Which residues make a better minibinder for a Bacteroidota glycosyl transferase family 28 C-terminal domain protein?

The target is a glycosyl transferase family 28 C-terminal domain-containing protein from an unclassified Bacteroidota, and the binder is a 66-residue minibinder.

Target sequence: MDIYRNVAVISGLEPHRTILQERLLKLFARKAEKSLIVEGKPADTVRHRQIYGVDVVSHLDDTDLAFVLQNADNIYCRSGYSTLMDLYALGINRATLIPTPGQTEQEYLAEYFANKGFEVMKQWEV
Starting binder, the first parent: MSREEREELKRNPKEFLEELNSPRFRKRFISLGGVKREERLEEFKEIMKEFFREIMKKLEEEEEEQ

Computed backbone of the complex, before any changes:
Amino acid sequence: MDIYRNVAVISGLEPHRTILQERLLKLFARKAEKSLIVEGKPADTVRHRQIYGVDVVSHLDDTDLAFVLQNADNIYCRSGYSTLMDLYALGINRATLIPTPGQTEQEYLAEYFANKGFEVMKQWEV
Amino acid sequence: MSREEREELKRNPKEFLEELNSPRFRKRFISLGGVKREERLEEFKEIMKEFFREIMKKLEEEEEEQ
């Protein structure tokens, strides 16, 4: 598993999953360092491709997920319970949280965790 | 916040905290948490309890203002 300085772990339902992925692709394509987007699309096999110089994978097992997150400088993810739990399990206390538009619990979680040192972006600001 | 969203937030805390004690969620910390997994799980539980207390207070204040 390679080291990526910018890592996004996307989750949740369509259409917002795709909307966020497209915005993060544009953001990451401008960066000099290696970037990875984890699509949140589990399947029988991991699919890997490159789009605009950004690595895009369908999903990662726990070992690979832990490795890429623990070596990243910049992490982008949703502010859902499961995602925040994963960050805490890994001892990660910095990320940019992007709540799903219209998901009130994610919006409240993002606001709460901003007070704990996390950064927050609205999806349309990405 | 809509009335439906407010009611959903009031229902979820107890169910979510119970889910954190489930074998599935404990397995997640075993898979990801390394040598500090128990400490990190307990920290996460305490943070989520604090979050839900804060949300419940916020909802109660909004109802009193109406």
């Amino acid at each position: 598993m390679d080291i990526y300085r910018n890592v996004a772990v996307i989750s949740g339902l369509e259409p917002h999953r795709t909307i966020l992925q497209e915005r993060l692709l544009k953001l990451f394509a401008r960066k000099a360092e290696k970037s990875l987007i984890v699509e949140g699309k589990p399947a029988d096999t991991v699919r890997h491709r490159q789009i605009y110089g950004v690595d895009v994978v369908s999903h990662l097992d726990d070992t690979d997920l832990a490795f890429v997150l623990q070596n990243a400088d910049n992490i982008y993810c949703r502010s859902g319970y499961s995602t925040l739990m994963d960050l805490y399990a890994l001892g990660i206390n910095r990320a940019t949280l992007i709540p799903t538009p219209g998901q009130t619990e994610q919006e409240y979680l993002a606001e709460y965790f901003a007070n704990k040192g996390f950064e927050v972006m609205k999806q349309w600001e990405v | 916040m809509s009335r439906e969203e407010r009611e959903e937030l009031k229902r979820n805390p107890k169910e979510f905290l119970e889910e954190l004690n489930s074998p599935r969620f404990r397995k997640r910390f075993i898979s990801l948490g390394g040598v500090k997994r128990e400490e990190r799980l307990e920290e996460f539980k305490e943070i989520m309890k604090e979050f839900f207390r804060e949300i419940m207070k916020k909802l109660e204040e909004e109802e009193e203002e109406q």

Every structure and every effect on binding described here comes from computation, not from a lab measurement.

1. The first step is a single mutation in the binder's helix 1, leucine 9 to isoleucine. In the parent, Leu9 lies against the target's Glu105 and Tyr108. The variant comes out level with the parent by the score, so the parent stays. Ile9 holds no steady contact with the target in the model. Leucine and isoleucine are equally greasy and nearly the same size, which probably explains why so little changes.

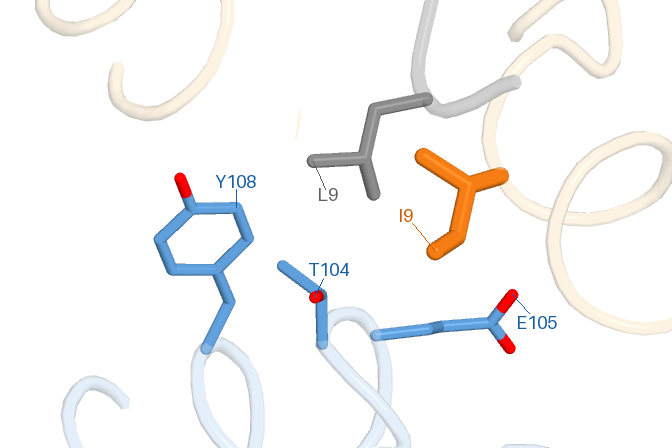
Close-up of leucine 9 to isoleucine, with the old side chain in gray, the new one in orange and the target's Thr104, Glu105 and Tyr108 in blue. Each close-up shows one of several predicted models, with close polar atoms joined by dashes; the description keeps to bonds found in a majority of the models.

2. This step combines four mutations: glutamate 5 to asparagine (helix 1), arginine 28 to tyrosine and leucine 32 to histidine (both helix 2), and phenylalanine 52 to tyrosine (helix 3). In the parent, Glu5 hydrogen-bonds to the target's Thr104, Arg28 forms salt bridges with Asp62 and Asp86 and touches Met85, Leu32 nestles among Asp62, Asp86, Ala89 and Leu90, and Phe52 rests on Tyr81. The set is predicted to impair binding, and the parent is kept. Asn5 still bonds to Thr104, but Tyr28 reaches only Met85, His32 shifts to Ala66, and Tyr52 hydrogen-bonds to Glu105 instead of resting on Tyr81. Losing the positive charge at 28 may well contribute, though the four changes can't be separated here.

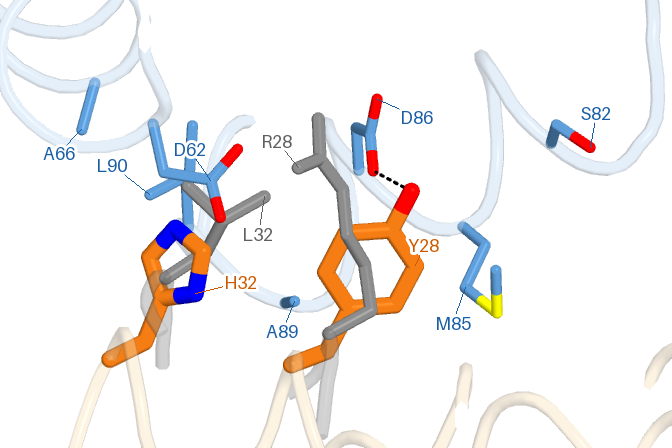
Close-up of leucine 32 to histidine and arginine 28 to tyrosine, near the target's Asp62, Ala66, Ser82, Met85, Asp86, Ala89 and Leu90.

3. Next is glycine 33 to lysine, alone, in the binder's loop between helices 2 and 3. Gly33 has only a marginal contact with the target's Ala89. By the model, the lysine variant is far less likely to bind, so the parent stands. The predicted arrangement is too uncertain to read any new contacts from it. A plausible reason is size: lysine is long, and it replaces a residue with no side chain at all.

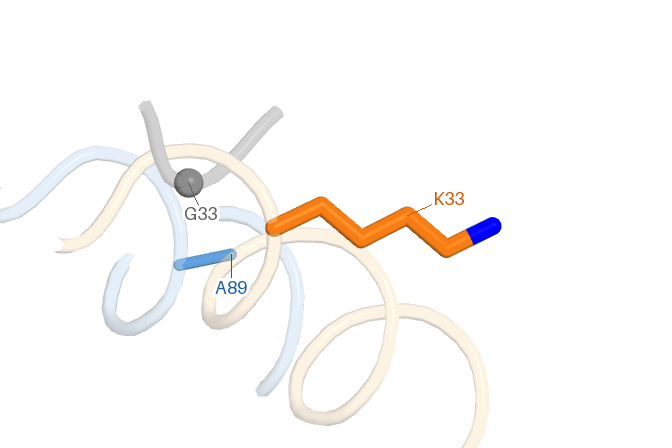
Close-up of glycine 33 to lysine, laid onto the earlier design's pose, with the target's Ala89.

4. The same loop position changes again, this time glycine 33 to valine. The old residue is the same glycine, just grazing the target's Ala89. The variant underperforms in silico, by a clear margin, and is dropped. Val33 does gain contacts with Ala89 and Leu90, but its neighbours pay for them: Arg28 loses Met85, Leu32 loses Leu90, and Arg40 loses Gly91. Valine's bulk probably disturbs the surrounding fit, so a new contact at one position need not be a net gain.

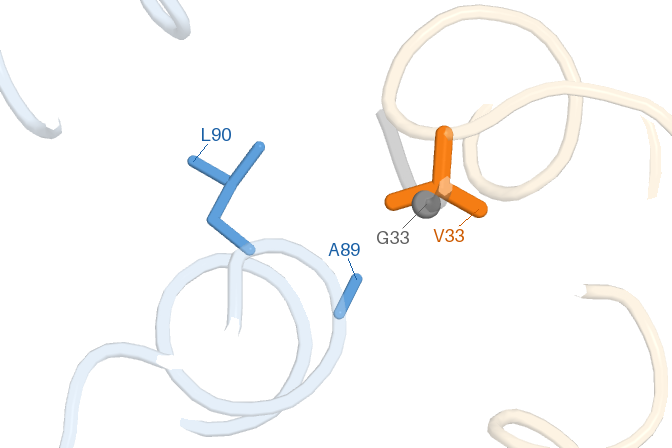
Close-up of glycine 33 to valine, with the target's Ala89 and Leu90.

5. Four mutations arrive together: phenylalanine 25 to alanine (helix 2), glycine 33 to alanine (loop), and phenylalanine 44 to tryptophan and glutamate 54 to lysine (both helix 3). In the parent, Phe25 covers the target's Met85, Gly33 skims Ala89, Phe44 sits against Leu84, Met85 and Tyr88, and Glu54 lies on Tyr112. The combination is inferior by the score, and the parent remains. Ala25 has no steady contact, while Ala33 now touches Ala89, Trp44 keeps its old partners and adds Phe113, and Lys54 stays on Tyr112. Alanine is probably too short to replace the phenylalanine at 25, but the grouping leaves the other three mutations unjudged.

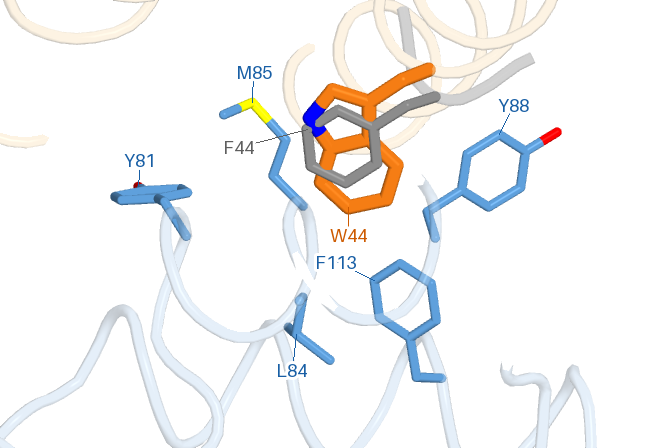
Close-up of phenylalanine 44 to tryptophan, with the target's Tyr81, Leu84, Met85, Tyr88 and Phe113.

6. Here phenylalanine 25 becomes aspartate, with nothing else altered. Phe25, in helix 2, offers its ring to the target's Met85. The swap is predicted to impair binding, and the parent is unchanged. Asp25 still touches Met85 and gains a hydrogen bond to Tyr81, yet elsewhere Glu50 loses its salt bridge with Lys116 and Lys58 its contact with Tyr108. The likely problem is a charged group where a greasy one had faced methionine, which the extra hydrogen bond doesn't seem to repay.

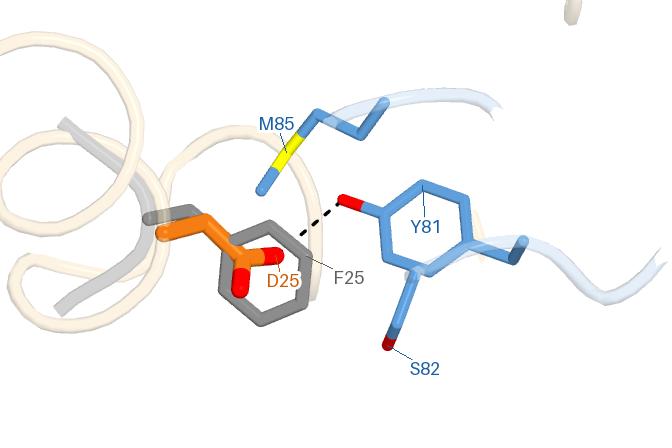
Close-up of phenylalanine 25 to aspartate, with the target's Tyr81, Ser82 and Met85.

7. Arginine 28 to methionine is another single mutation in helix 2. Arg28 pairs its positive charge with the target's Asp62 and Asp86 and also leans on Met85. The methionine variant is less likely to bind, by the model, and the parent carries on. Met28 keeps Met85 but loses both salt bridges. Since this change stands alone, it suggests that the charge at 28 matters, not just the greasy contact.

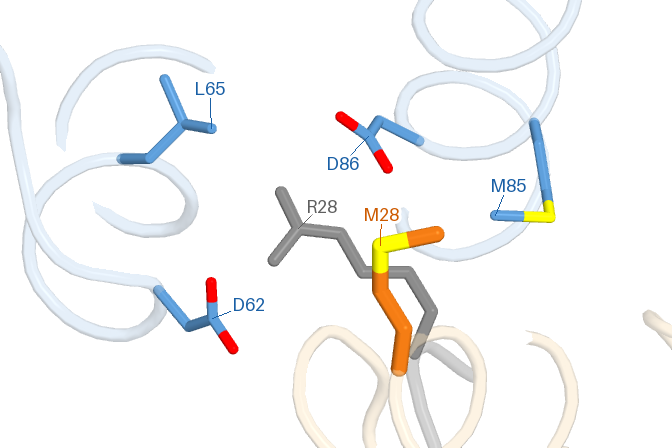
Close-up of arginine 28 to methionine, with the target's Asp62, Leu65, Met85 and Asp86.

8. This step makes four mutations: methionine 1 to phenylalanine (the N-terminal loop), phenylalanine 16 to lysine (helix 1), phenylalanine 25 to arginine (helix 2) and phenylalanine 52 to isoleucine (helix 3). Met1 touches the target's Tyr108, Phe16 and Phe52 both rest on Tyr81, and Phe25 covers Met85. The set is far inferior by the score, so none of it is carried forward. Phe1 keeps Tyr108, Lys16 keeps Tyr81 and adds a salt bridge with Glu105, Arg25 keeps Met85 and hydrogen-bonds to Ser82, and Ile52 has no steady contact. Giving up three aromatic rings around Tyr81 and Met85 is a reasonable suspect, though no single mutation can be blamed.

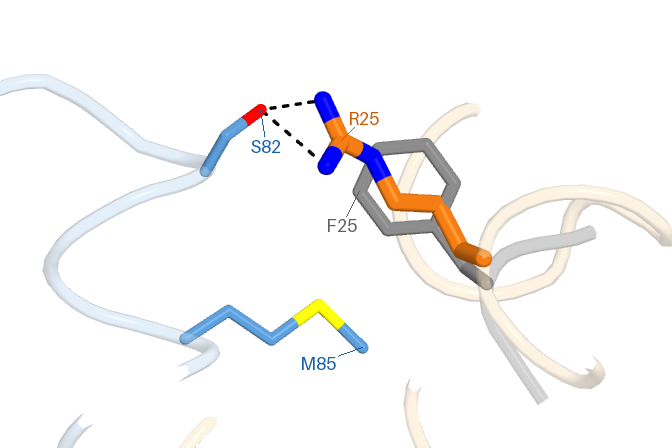
Close-up of phenylalanine 25 to arginine, with the target's Ser82 and Met85.

9. The mutations are glutamate 5 to isoleucine and phenylalanine 16 to methionine in helix 1, leucine 32 to glycine in helix 2, and phenylalanine 44 to aspartate in helix 3. The parent residues hydrogen-bond to the target's Thr104 (Glu5), touch Tyr81 (Phe16), fill the space by Asp62, Asp86, Ala89 and Leu90 (Leu32), and cover Leu84, Met85 and Tyr88 (Phe44). Together they underperform heavily in silico, and the parent holds. The model settles on no reliable placement, so new contacts can't be described. One likely factor is that glycine 32 and aspartate 44 take greasy side chains away from greasy target residues.

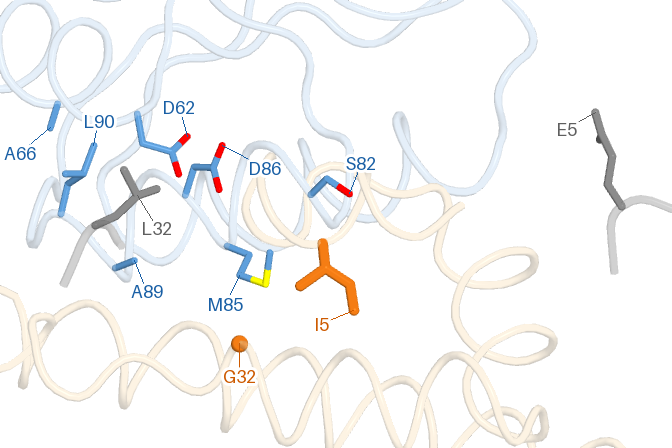
Close-up of leucine 32 to glycine and glutamate 5 to isoleucine, laid onto the earlier design's pose, with the target's Asp62, Ala66, Ser82, Met85, Asp86, Ala89 and Leu90.

10. Four more mutations follow: arginine 28 to histidine in helix 2, then isoleucine 47 to tryptophan, isoleucine 55 to tyrosine and glutamate 62 to valine in helix 3. Arg28 bridges to the target's Asp62 and Asp86, Ile47 touches Tyr88, Tyr112 and Phe113, Ile55 sits on Tyr108, and Glu62 only grazes Tyr108. Binding is predicted to be greatly impaired, and the parent stays. Again the modelled pose is too unsure to give contacts. Histidine is usually a weaker positive partner than arginine, which would fit the result, but the other three changes may matter as much.

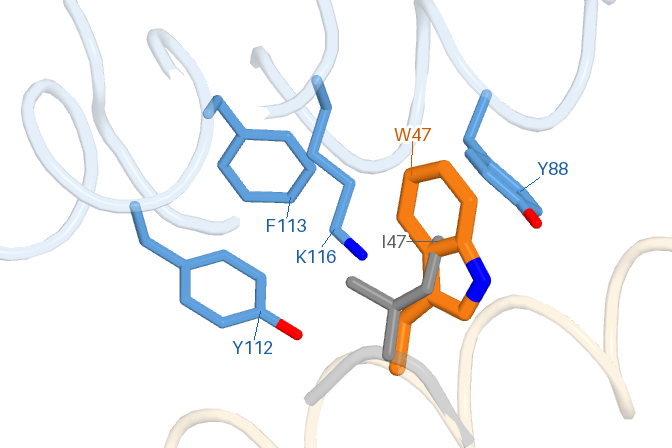
Close-up of isoleucine 47 to tryptophan, with the target's Tyr88, Tyr112, Phe113 and Lys116.

11. This set is phenylalanine 29 to tyrosine and serine 31 to threonine in helix 2, with phenylalanine 51 to leucine and phenylalanine 52 to tyrosine in helix 3. Phe29 touches the target's Met85 and Ala89, Ser31 hydrogen-bonds to Asp62, Phe51 lies among Tyr108, Leu109 and Tyr112, and Phe52 meets Tyr81. By the model this variant is much less likely to bind, and the parent is retained. No dependable contacts can be read for the new residues. Leucine 51 lacks the ring that faced two tyrosines, which may be part of the cause.

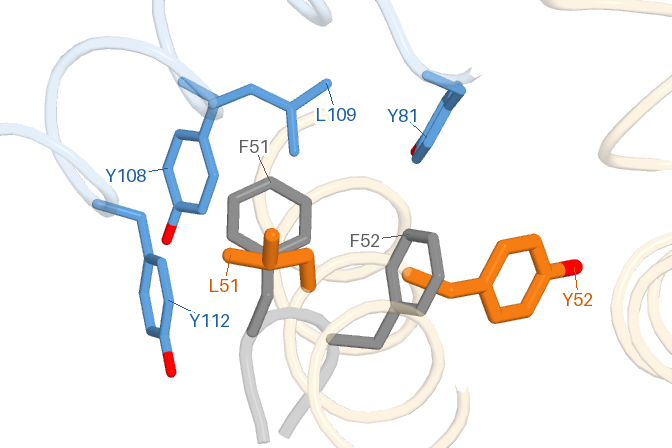
Close-up of phenylalanine 51 to leucine and phenylalanine 52 to tyrosine, with the target's Tyr81, Tyr108, Leu109 and Tyr112.

12. Leucine 9 to isoleucine returns, joined by proline 13 to isoleucine and phenylalanine 16 to glutamine in helix 1, and phenylalanine 44 to tryptophan in helix 3. Leu9 touches the target's Glu105 and Tyr108, Pro13 has no steady contact, Phe16 sits on Tyr81, and Phe44 covers Leu84, Met85 and Tyr88. The combination outperforms the parent in silico by a wide margin and becomes the new parent, with all four mutations carried forward. Ile9 now touches Thr104 and Glu105, Ile13 still contacts nothing steadily, Gln16 stays on Tyr81, and Trp44 adds Phe113. Tryptophan's larger ring system may help, but it also appeared in the losing set of step 5, and some of Arg40's contacts vanish here, so the contacts don't fully explain so large a gain.

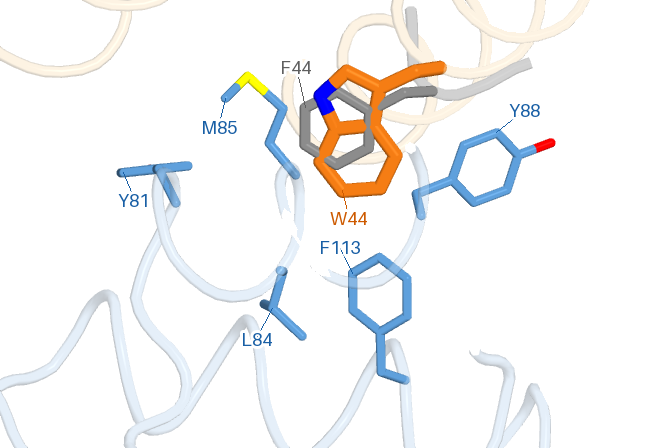
Close-up of phenylalanine 44 to tryptophan, with the target's Tyr81, Leu84, Met85, Tyr88 and Phe113.

13. On the new parent, the mutations are isoleucine 9 to alanine (helix 1) and glutamate 43 to aspartate, glutamate 50 to lysine and lysine 58 to glutamine (all helix 3). Ile9 touches the target's Thr104 and Glu105, Glu43 hydrogen-bonds to Tyr88, Glu50 lies on Tyr112, and Lys58 forms a salt bridge with Glu111. The variant is far inferior by the score, and the parent is kept. Ala9 makes no steady contact, Asp43 stays near Tyr88 without the hydrogen bond, and Lys50 and Gln58 make only glancing contacts. Neutral glutamine can't pair with Glu111's charge, a probable part of a shared loss.

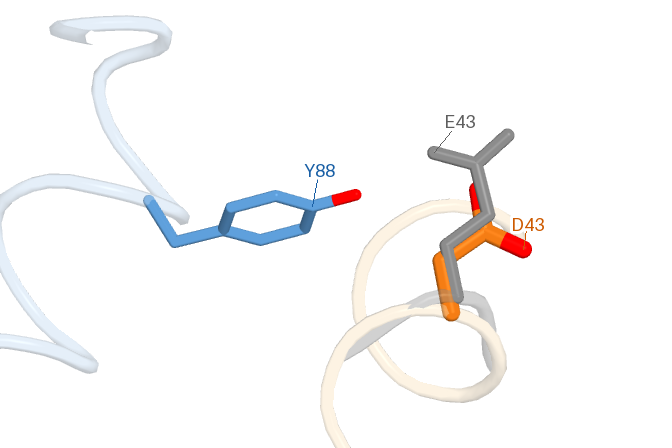
Close-up of glutamate 43 to aspartate, with the target's Tyr88.

14. Now come arginine 28 to lysine, serine 31 to valine and leucine 32 to arginine in helix 2, and arginine 40 to methionine in helix 3. Arg28 bridges to the target's Asp62 and Asp86, Ser31 hydrogen-bonds to Asp62, Leu32 touches Asp62, Asp86 and Leu90, and Arg40 lies on Tyr88. Binding is predicted to be severely impaired, so the parent remains. Lys28 hydrogen-bonds to Ser82 and keeps Met85 but loses both salt bridges, which Arg32 picks up. Val31 barely meets Asp62, and Met40 touches Tyr88 and Ala89. Moving the charge from 28 to 32 costs Leu32's greasy contact with Leu90, which may be why it doesn't compensate.

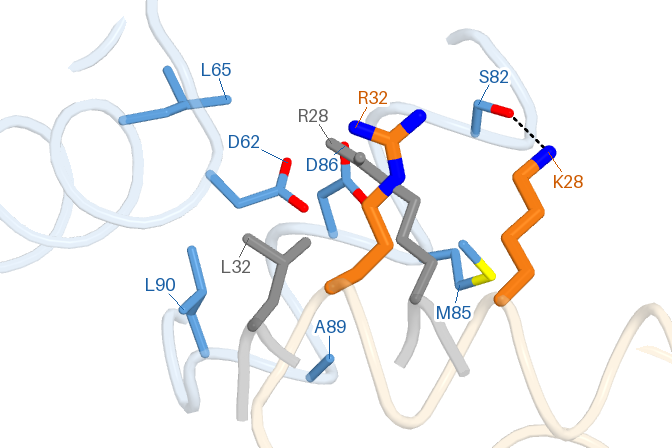
Close-up of leucine 32 to arginine and arginine 28 to lysine, with the target's Asp62, Leu65, Ser82, Met85, Asp86, Ala89 and Leu90.

15. The mutations are serine 31 to glutamine and leucine 32 to isoleucine in helix 2, and tryptophan 44 to tyrosine and glutamate 50 to aspartate in helix 3. Ser31 hydrogen-bonds to the target's Asp62, Leu32 touches Asp62, Asp86 and Leu90, Trp44 spans Leu84, Met85, Tyr88 and Phe113, and Glu50 lies on Tyr112. The score barely separates this variant from the parent, which therefore stays. Gln31 keeps the bond to Asp62, Ile32 keeps its partners and adds Ala89, Tyr44 retains only Met85 and Tyr88, and Asp50 hydrogen-bonds to Tyr112. Each replacement resembles the old residue in character, which probably explains the near tie, although opposing effects could also cancel.

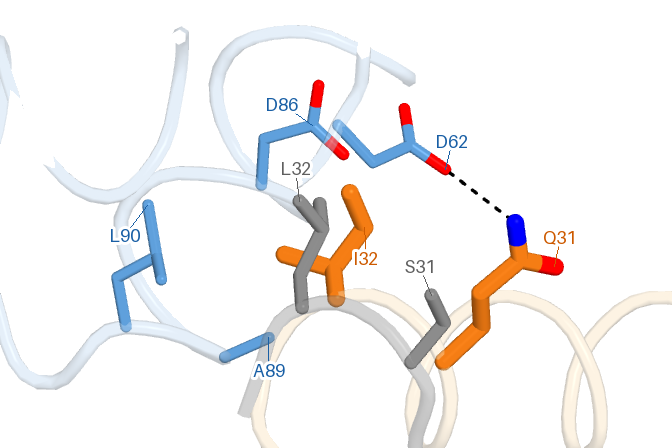
Close-up of leucine 32 to isoleucine and serine 31 to glutamine, with the target's Asp62, Asp86, Ala89 and Leu90.

16. The last step is glycine 33 to alanine, alone, in the loop between helices 2 and 3. Gly33 only grazes the target's Ala89. The variant is superior by the score, by a clear margin, and it replaces the parent. Ala33 now sits properly against Ala89, and Arg40 moves its contact from Tyr88 to Ala89. Alanine likely adds a small greasy contact without the bulk of valine or lysine.

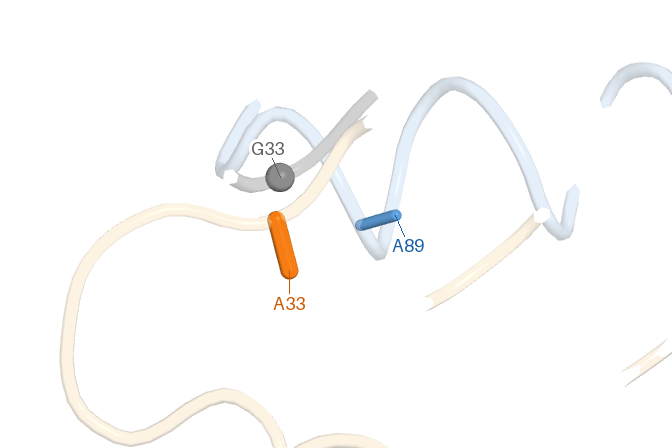
Close-up of glycine 33 to alanine, with the target's Ala89.

The best design overall is therefore the one from step 16. It differs from the start by isoleucine 9, isoleucine 13, glutamine 16, alanine 33 and tryptophan 44, and is predicted to be a far better binder than the starting design.

Final binder: MSREEREEIKRNIKEQLEELNSPRFRKRFISLAGVKREERLEEWKEIMKEFFREIMKKLEEEEEEQ

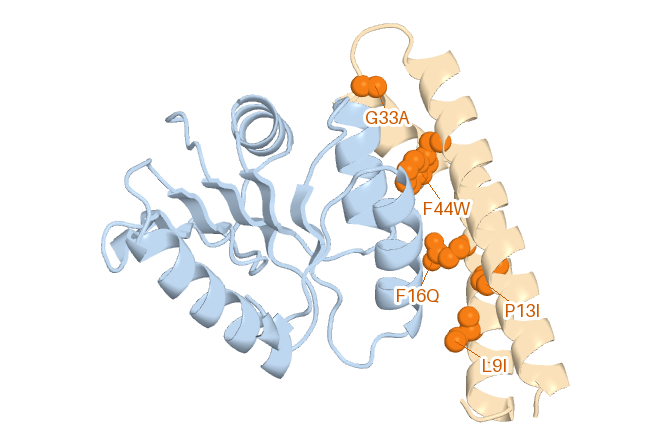
The whole final complex, with the target in pale blue, the binder in pale orange and the side chains that differ from the start as orange spheres.

What the predictions favor for this target is a greasy, largely aromatic surface framed by a few well-placed charges. The best-supported lessons come from single mutations. Position 28 favors arginine, which pairs with the target's Asp62 and Asp86; methionine loses that pairing and scores worse, and tyrosine, histidine and lysine appear only in losing sets. Position 25 favors phenylalanine against Met85: aspartate alone is worse, and alanine and arginine fare no better in company. Position 33 favors something very small near Ala89. Alanine beats glycine in the later parent, while valine and lysine lost to glycine in the earlier one.

Other lessons are more tentative because the mutations came in groups. Position 44 seems to want a large aromatic residue facing Met85 and Tyr88, with tryptophan also reaching Phe113; aspartate there belongs to a badly losing set. Position 32 looks best with leucine or isoleucine, since histidine, glycine and arginine all appear in losing sets. Phenylalanines 51 and 52 are sensible to keep against the target's tyrosines, as is Lys58 opposite Glu111. Position 16 tolerates glutamine in the best design, but its own effect is unknown, as is that of isoleucine 13, which touches nothing steadily.

Avoid placing charge against Met85, bulk beside Ala89, or a neutral residue opposite the Asp62 and Asp86 pair. And don't judge a mutation by its new contacts alone: valine 33 and aspartate 25 both gain some, and both are still predicted to bind less well.